The target is a DUF2787 domain-containing protein from Moritella: MKLNFDSDSLLVPVTQDLMNLLAKVAQEQEIPTGTNTIVFNFRDSTYSNKKGGYHPVEISITCNGGLWQFDYITSFSYQGYPYPELAKEIDFDMSNGTGLVYPLPMRALHEVMDFYPTWEMNFIDYQDSGAFDEVKLSTF

The starting binder is a nanobody, numbered sequentially along its chain: QVQLVESGGALVQPGGSLRLSCAASGFTISIDILRWYRQAPGKEREWVAGMLGGSGITSYEDSVKGRFTISRDDARNTVYLQMNSLKPEDTAVYYCNVYLFREYWGQGTQVTVSS

All structures and outcomes here are computed predictions, unverified by measurement.

The first candidate carries p.Phe101Tyr in the binder's CDR3. Phe101 shares a backbone hydrogen bond with target His55 and lies among Val57, Trp119, Asn122, Phe123, Tyr126 and Phe132. Through this substitution, predicted affinity falls. The candidate cannot be placed reliably, but this largely nonpolar pocket may suit a hydroxyl poorly. The starting design remains the reference, the best design so far.

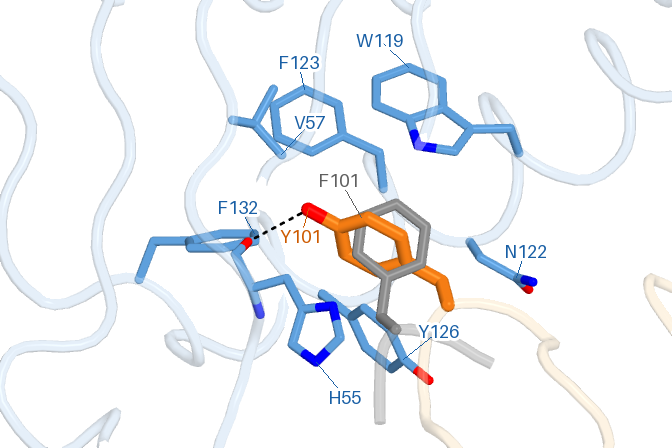
p.Phe101Tyr (old side chain gray, new orange) among target His55, Trp119, Phe123 and Tyr126 (blue). Each close-up shows one of several predicted models, with close polar atoms joined by dashes; the text counts only contacts that most of the models share.

Next is p.Ile33Phe/p.Ile57His. Ile33 in CDR1 rests on target Ile90 and Phe115, while Ile57 in CDR2 grazes target Arg107 and Glu111. When both are introduced, predicted binding is weakened. The binding geometry is uncertain, and neither substitution can be singled out.

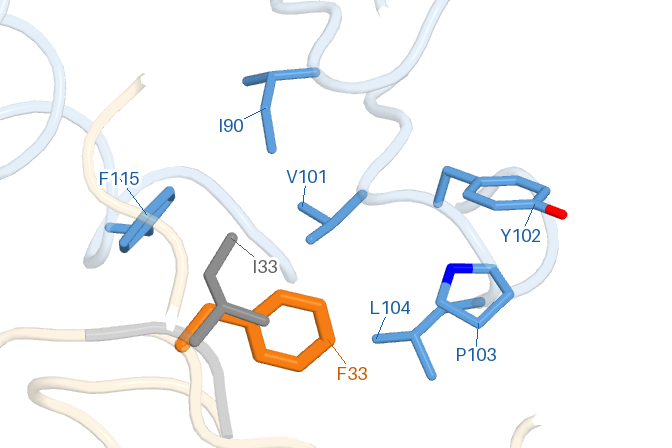
p.Ile33Phe with target Ile90, Val101 and Phe115.

p.Arg102Tyr replaces a CDR3 residue lying against target Gly53 and Tyr54. Once it is introduced, the modelled interaction weakens. There is no dependable structure to explain why.

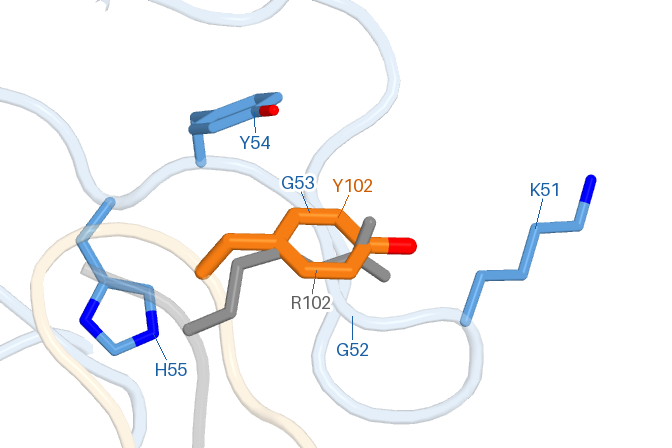
p.Arg102Tyr with target Gly53, Tyr54 and His55.

p.Phe101Val shrinks the residue in the target's Trp119, Phe123 and Tyr126 pocket. Relative to the reference, it is predicted to disfavor complex formation. Its placement is unresolved, though valine may be too short to fill the pocket.

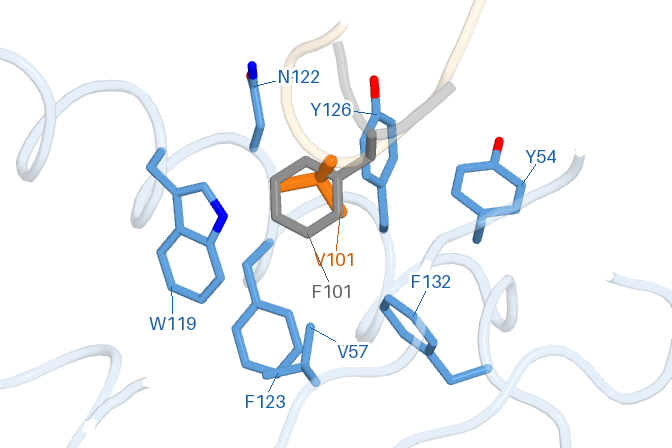
p.Phe101Val with target Trp119, Phe123 and Tyr126.

p.Tyr99Asp removes a CDR3 ring that touches target His55, Glu89 and Ile90. It seems not to matter for predicted binding, and the reference stays. With no trustworthy model of the complex, this is weak evidence that the position tolerates an acid.

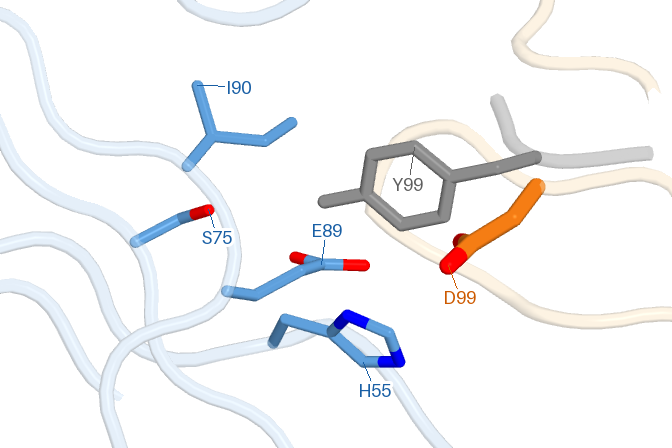
p.Tyr99Asp with target His55, Glu89 and Ile90.

The binder is changed by p.Thr58Asp/p.Arg102Val, where Thr58 in CDR2 brushes target Arg107 and Arg102 meets target Gly53 and Tyr54. What follows for predicted binding is impairment. The geometry is again unsettled and the effects inseparable, although both candidates lacking Arg102 fare worse.

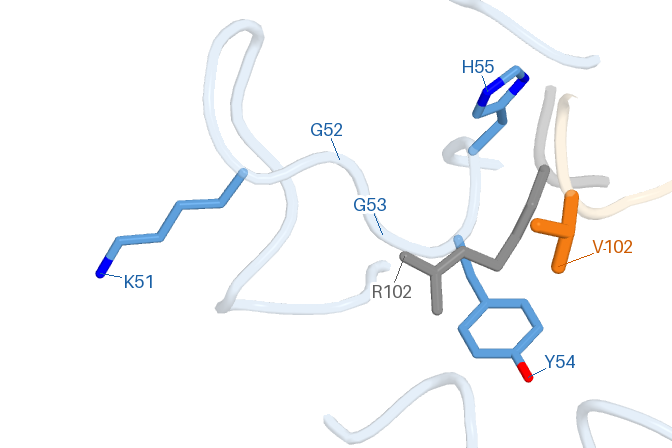
p.Arg102Val, laid onto the earlier design's pose, with target Gly53 and Tyr54.

p.Ile57Leu/p.Ser59Asn alters CDR2, where Ile57 skims target Arg107 and Glu111 and Ser59 touches target Leu104. With this pair, computed affinity falls. No reliable contacts are available to assign a cause.

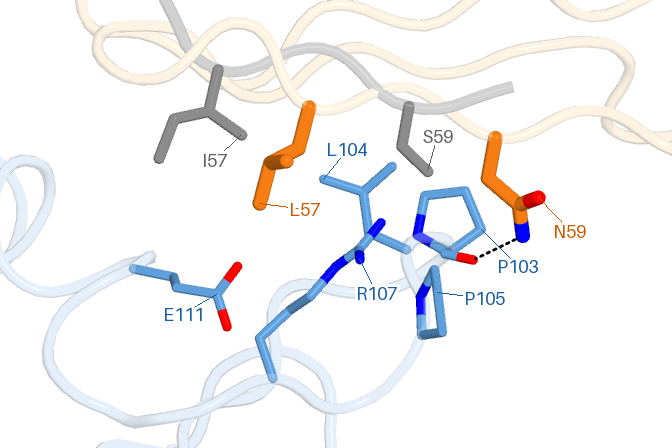
p.Ile57Leu/p.Ser59Asn with target Leu104, Arg107 and Glu111.

In p.Gly53Pro/p.Phe101Leu, the outgoing CDR2 glycine hardly reaches target Phe115, and the phenylalanine fills the aromatic pocket. When the pair is introduced, predicted binding is greatly improved, and this candidate becomes the reference. Pro53 sits against Phe115 and Thr118 on a target helix. Leu101 keeps the backbone bond to target His55 and touches Trp119, Phe123 and Tyr126, while binder Leu100 also reaches target Trp119. Proline may add nonpolar surface and stiffen the loop, but this candidate alone cannot divide the credit.

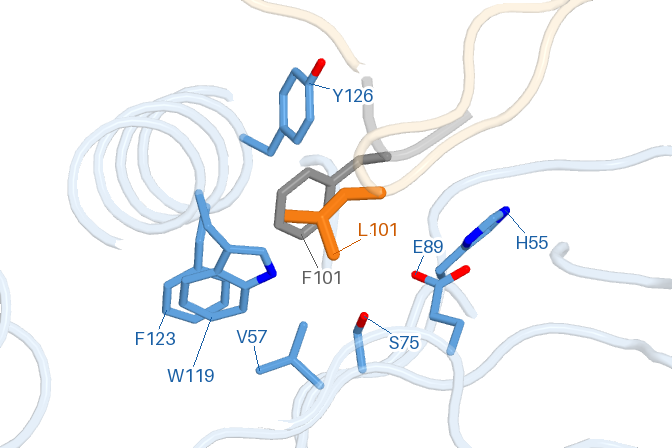
p.Phe101Leu with target His55, Trp119, Phe123 and Tyr126.

p.Gly54Lys adds a long, charged side chain where CDR2 just brushes target Thr118. Once it is introduced, the modelled interaction weakens sharply. Lys54 only grazes target Asp114 and Thr118. Binder Leu100 gains contact with target Thr118 and Tyr126, but binder Ile31 loses Met121 and its backbone hydrogen bond to Asn122 on the target. The loop may need glycine's small size or backbone freedom.

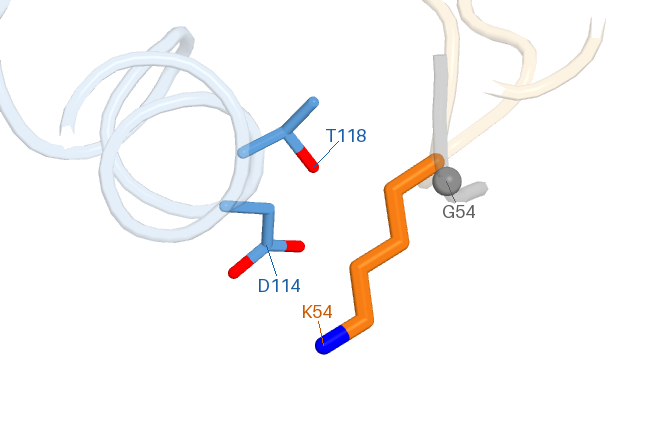
p.Gly54Lys with target Asp114 and Thr118.

p.Ser59Tyr enlarges the CDR2 residue touching target Leu104. Relative to the reference, it is predicted to favor complex formation, and it is carried forward. Tyr59 has the same partner, so the contacts explain little, but a ring probably covers the leucine better than serine does.

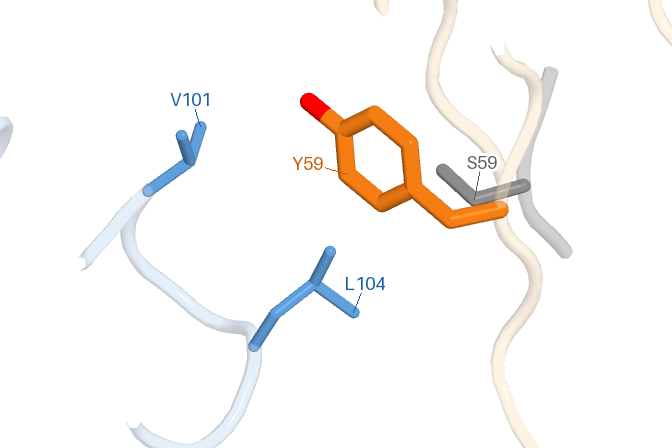
p.Ser59Tyr with target Val101 and Leu104.

p.Arg35Val affects a CDR1 residue that forms a salt bridge with target Glu89 in the starting design but only skims target Tyr102 in the reference. It seems to help predicted binding greatly and joins the reference. Val35 and framework Tyr37 now meet target Pro103, framework Trp47 reaches target Pro105, and binder Ile33 adds target Val101. Binder Ile31 and Glu44 lose contacts. Removing a bulky charge that no longer has a partner probably lets the target's nonpolar loop settle against the binder.

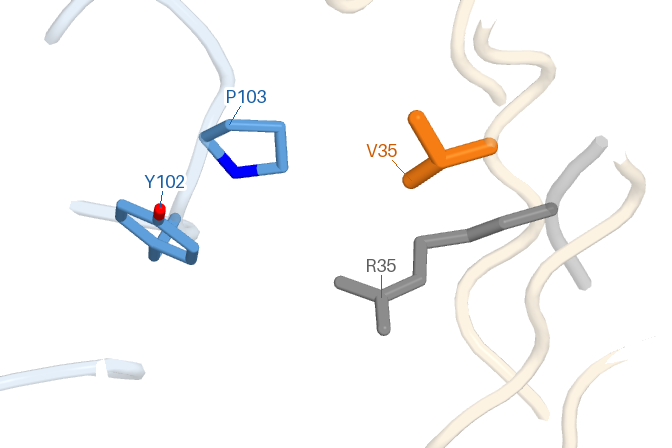
p.Arg35Val with target Tyr102 and Pro103.

The binder is changed by p.Leu100Tyr, at a CDR3 residue nestled against target Phe115, Thr118, Trp119 and Asn122. What follows for predicted binding is severe impairment. Tyr100 keeps most of these neighbors and hydrogen-bonds to the backbone of target Thr118 and Trp119, but binder Arg102 loses its hydrogen bond and packing with target Tyr126. The larger side chain may displace CDR3.

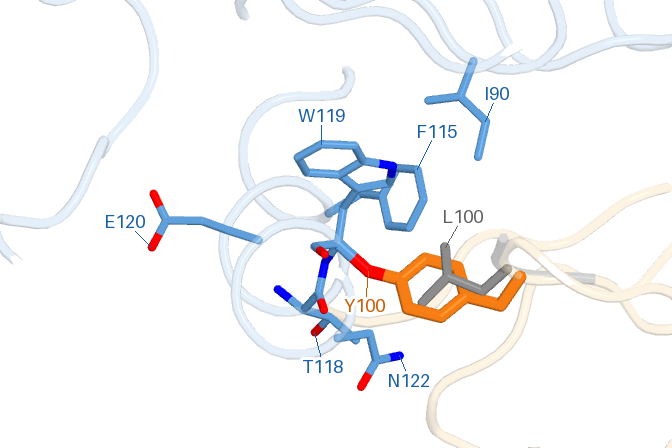
p.Leu100Tyr with target Phe115, Thr118, Trp119 and Asn122.

p.Leu101Phe restores the original ring where leucine touches target Trp119, Phe123 and Tyr126 and bonds to the His55 backbone. Through this substitution, predicted affinity holds steady, and Leu101 stays. Phe101 keeps those contacts and adds target Val57 and Asn122, while binder Leu100 loses target Thr118. The pocket appears to accept either residue, which suggests that Pro53 supplied the earlier gain.

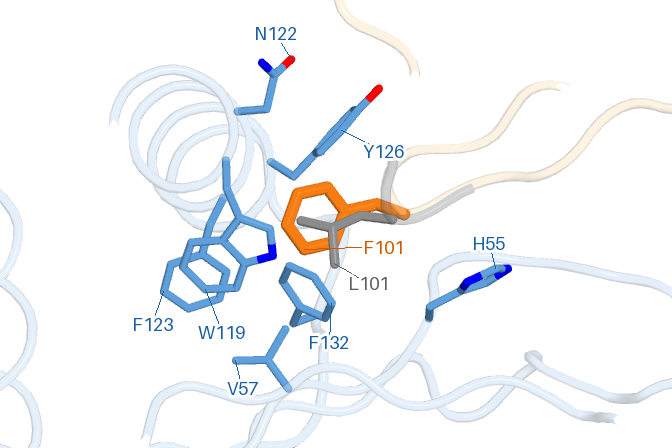
p.Leu101Phe with target Val57, Trp119, Asn122, Phe123 and Tyr126.

p.Leu100Phe/p.Leu101Phe replaces both leucines, the first against target Phe115, Thr118, Trp119 and Asn122 and the second in the adjoining pocket. When the pair is introduced, predicted binding is weakened. Phe101 fills its pocket, but Phe100 misses target Thr118 and binder Arg102 no longer lies against target Tyr126. Since p.Leu101Phe alone is neutral, the ring at 100 is the likely cause.

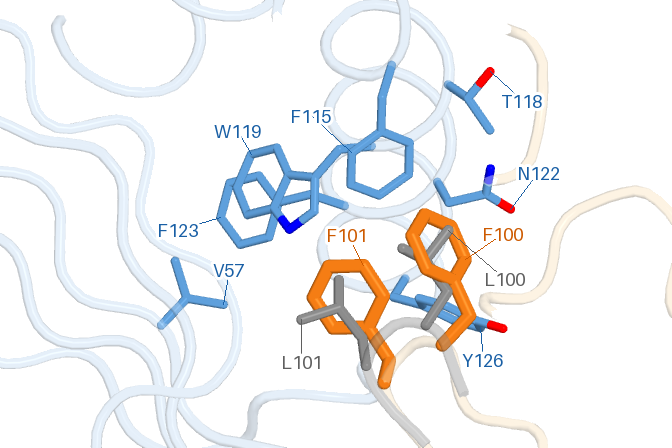
p.Leu100Phe/p.Leu101Phe with target Phe115, Trp119, Phe123 and Tyr126.

p.Tyr99His/p.Glu103Lys changes two CDR3 residues. Tyr99 now contacts target Glu89, Ile90 and Tyr102 and hydrogen-bonds to the backbone of the last, while Glu103 grazes target His55. Once the pair is introduced, the modelled interaction weakens. His99 keeps Glu89 and the hydrogen bond but loses the packing with Ile90 and Tyr102. Lys103 settles against target His55, and binder Val35 loses target Pro103. Reduced nonpolar contact may be responsible, though neither substitution is isolated.

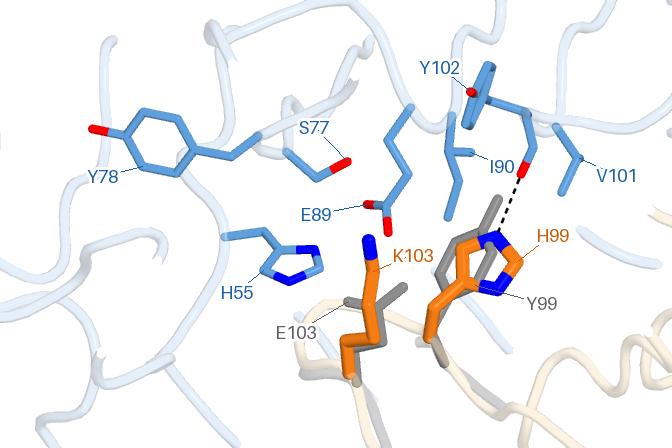
p.Tyr99His/p.Glu103Lys with target His55, Glu89, Ile90 and Tyr102.

p.Ile33Pro replaces the CDR1 side chain spanning target Ile90, Val101 and Phe115. Relative to the reference, it is predicted to strongly disfavor complex formation. Pro33 reaches only Phe115, and binder Arg102 loses target Tyr126. Proline probably leaves this nonpolar patch underfilled and may distort the backbone.

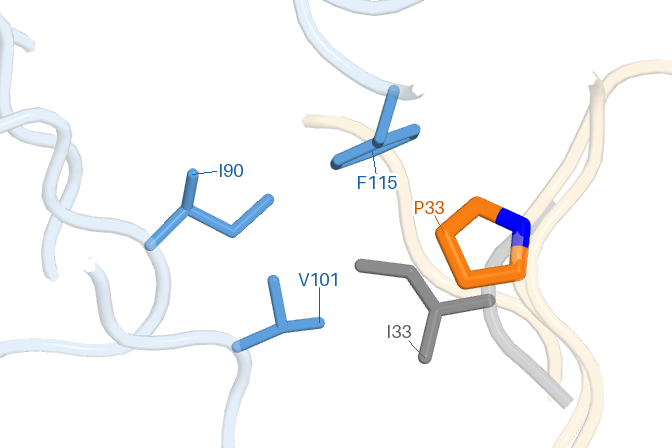
p.Ile33Pro with target Ile90, Val101 and Phe115.

p.Tyr99Asp returns in the current reference, where the tyrosine engages target Glu89, Ile90 and Tyr102. It seems to hurt predicted binding badly. Asp99 loses these interactions and brings a negative charge close to Glu89, while binder Ile33, Leu52 and Tyr59 each lose nonpolar contact. Repulsion and lost packing are the likely causes. The earlier neutral result, with its uncertain geometry, may reflect a design with less to lose.

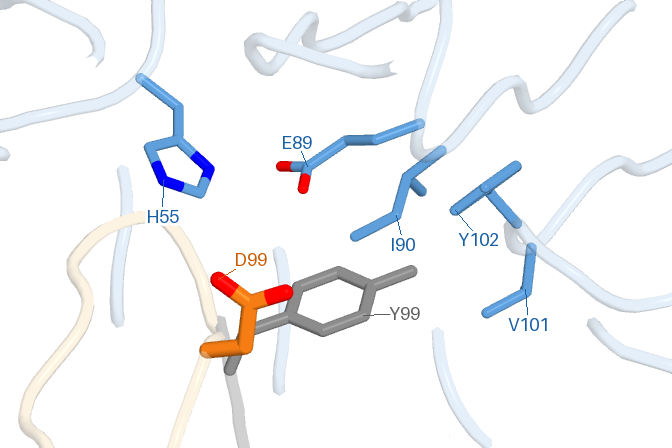
p.Tyr99Asp with target Glu89, Ile90 and Tyr102.

The binder is changed by p.Leu100Arg, again at the leucine facing target Phe115, Thr118, Trp119 and Asn122. What follows for predicted binding is impairment. Arg100 hydrogen-bonds to target Asn122 and, through its backbone, to Tyr126, but leaves Phe115, Thr118 and Trp119. Binder Val35 and Tyr37 also lose target Pro103. As with the aromatic replacements, this site appears to prefer a compact nonpolar side chain.

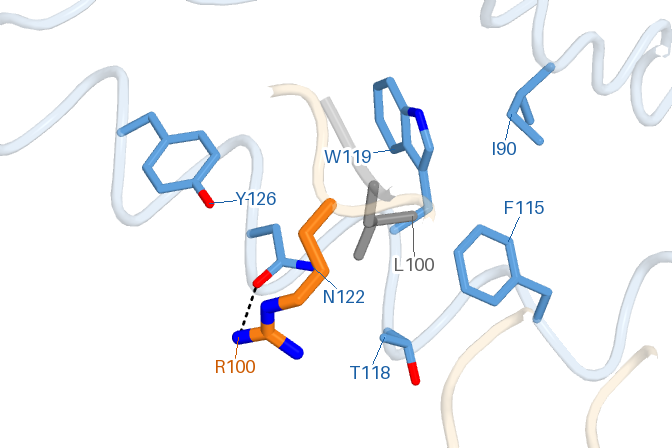
p.Leu100Arg with target Phe115, Thr118, Trp119, Asn122 and Tyr126.

The best design carries p.Arg35Val/p.Gly53Pro/p.Ser59Tyr/p.Phe101Leu. It is predicted to bind far better than the starting design, with a confidently modelled interface: QVQLVESGGALVQPGGSLRLSCAASGFTISIDILVWYRQAPGKEREWVAGMLPGSGITYYEDSVKGRFTISRDDARNTVYLQMNSLKPEDTAVYYCNVYLLREYWGQGTQVTVSS

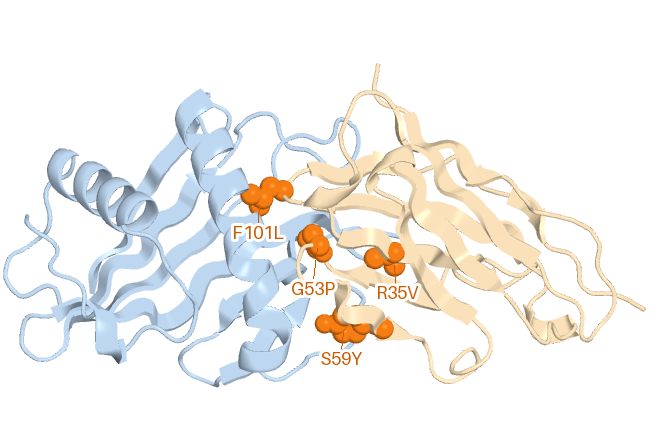
The final complex, with the target pale blue, the binder pale orange and side chains that differ from the start as orange spheres.

The predictions favor a largely nonpolar interface with well-fitted side chains. Against the target's helical face from Phe115 to Tyr126, they favor binder Pro53, Leu100, and leucine or phenylalanine at 101, whose backbone bonds to target His55. Binder Arg102 adds contact with target Tyr54 and a hydrogen bond to Tyr126. Target Ile90 and Val101 suit the branched binder Ile33, and target Glu89 and Tyr102 suit binder Tyr99. The target loop from Pro103 to Pro105 is best covered by a small nonpolar residue at binder 35, supported by aromatic Tyr37, Trp47 and Tyr59.

On the binder, the predictions disfavor proline at 33, an unpaired arginine at 35, lysine in place of Gly54, an acid at 99, rings or arginine at 100 and, less certainly, tyrosine or valine at 101 and loss of Arg102. New hydrogen bonds at position 100 are not predicted to make up for a poorer fit.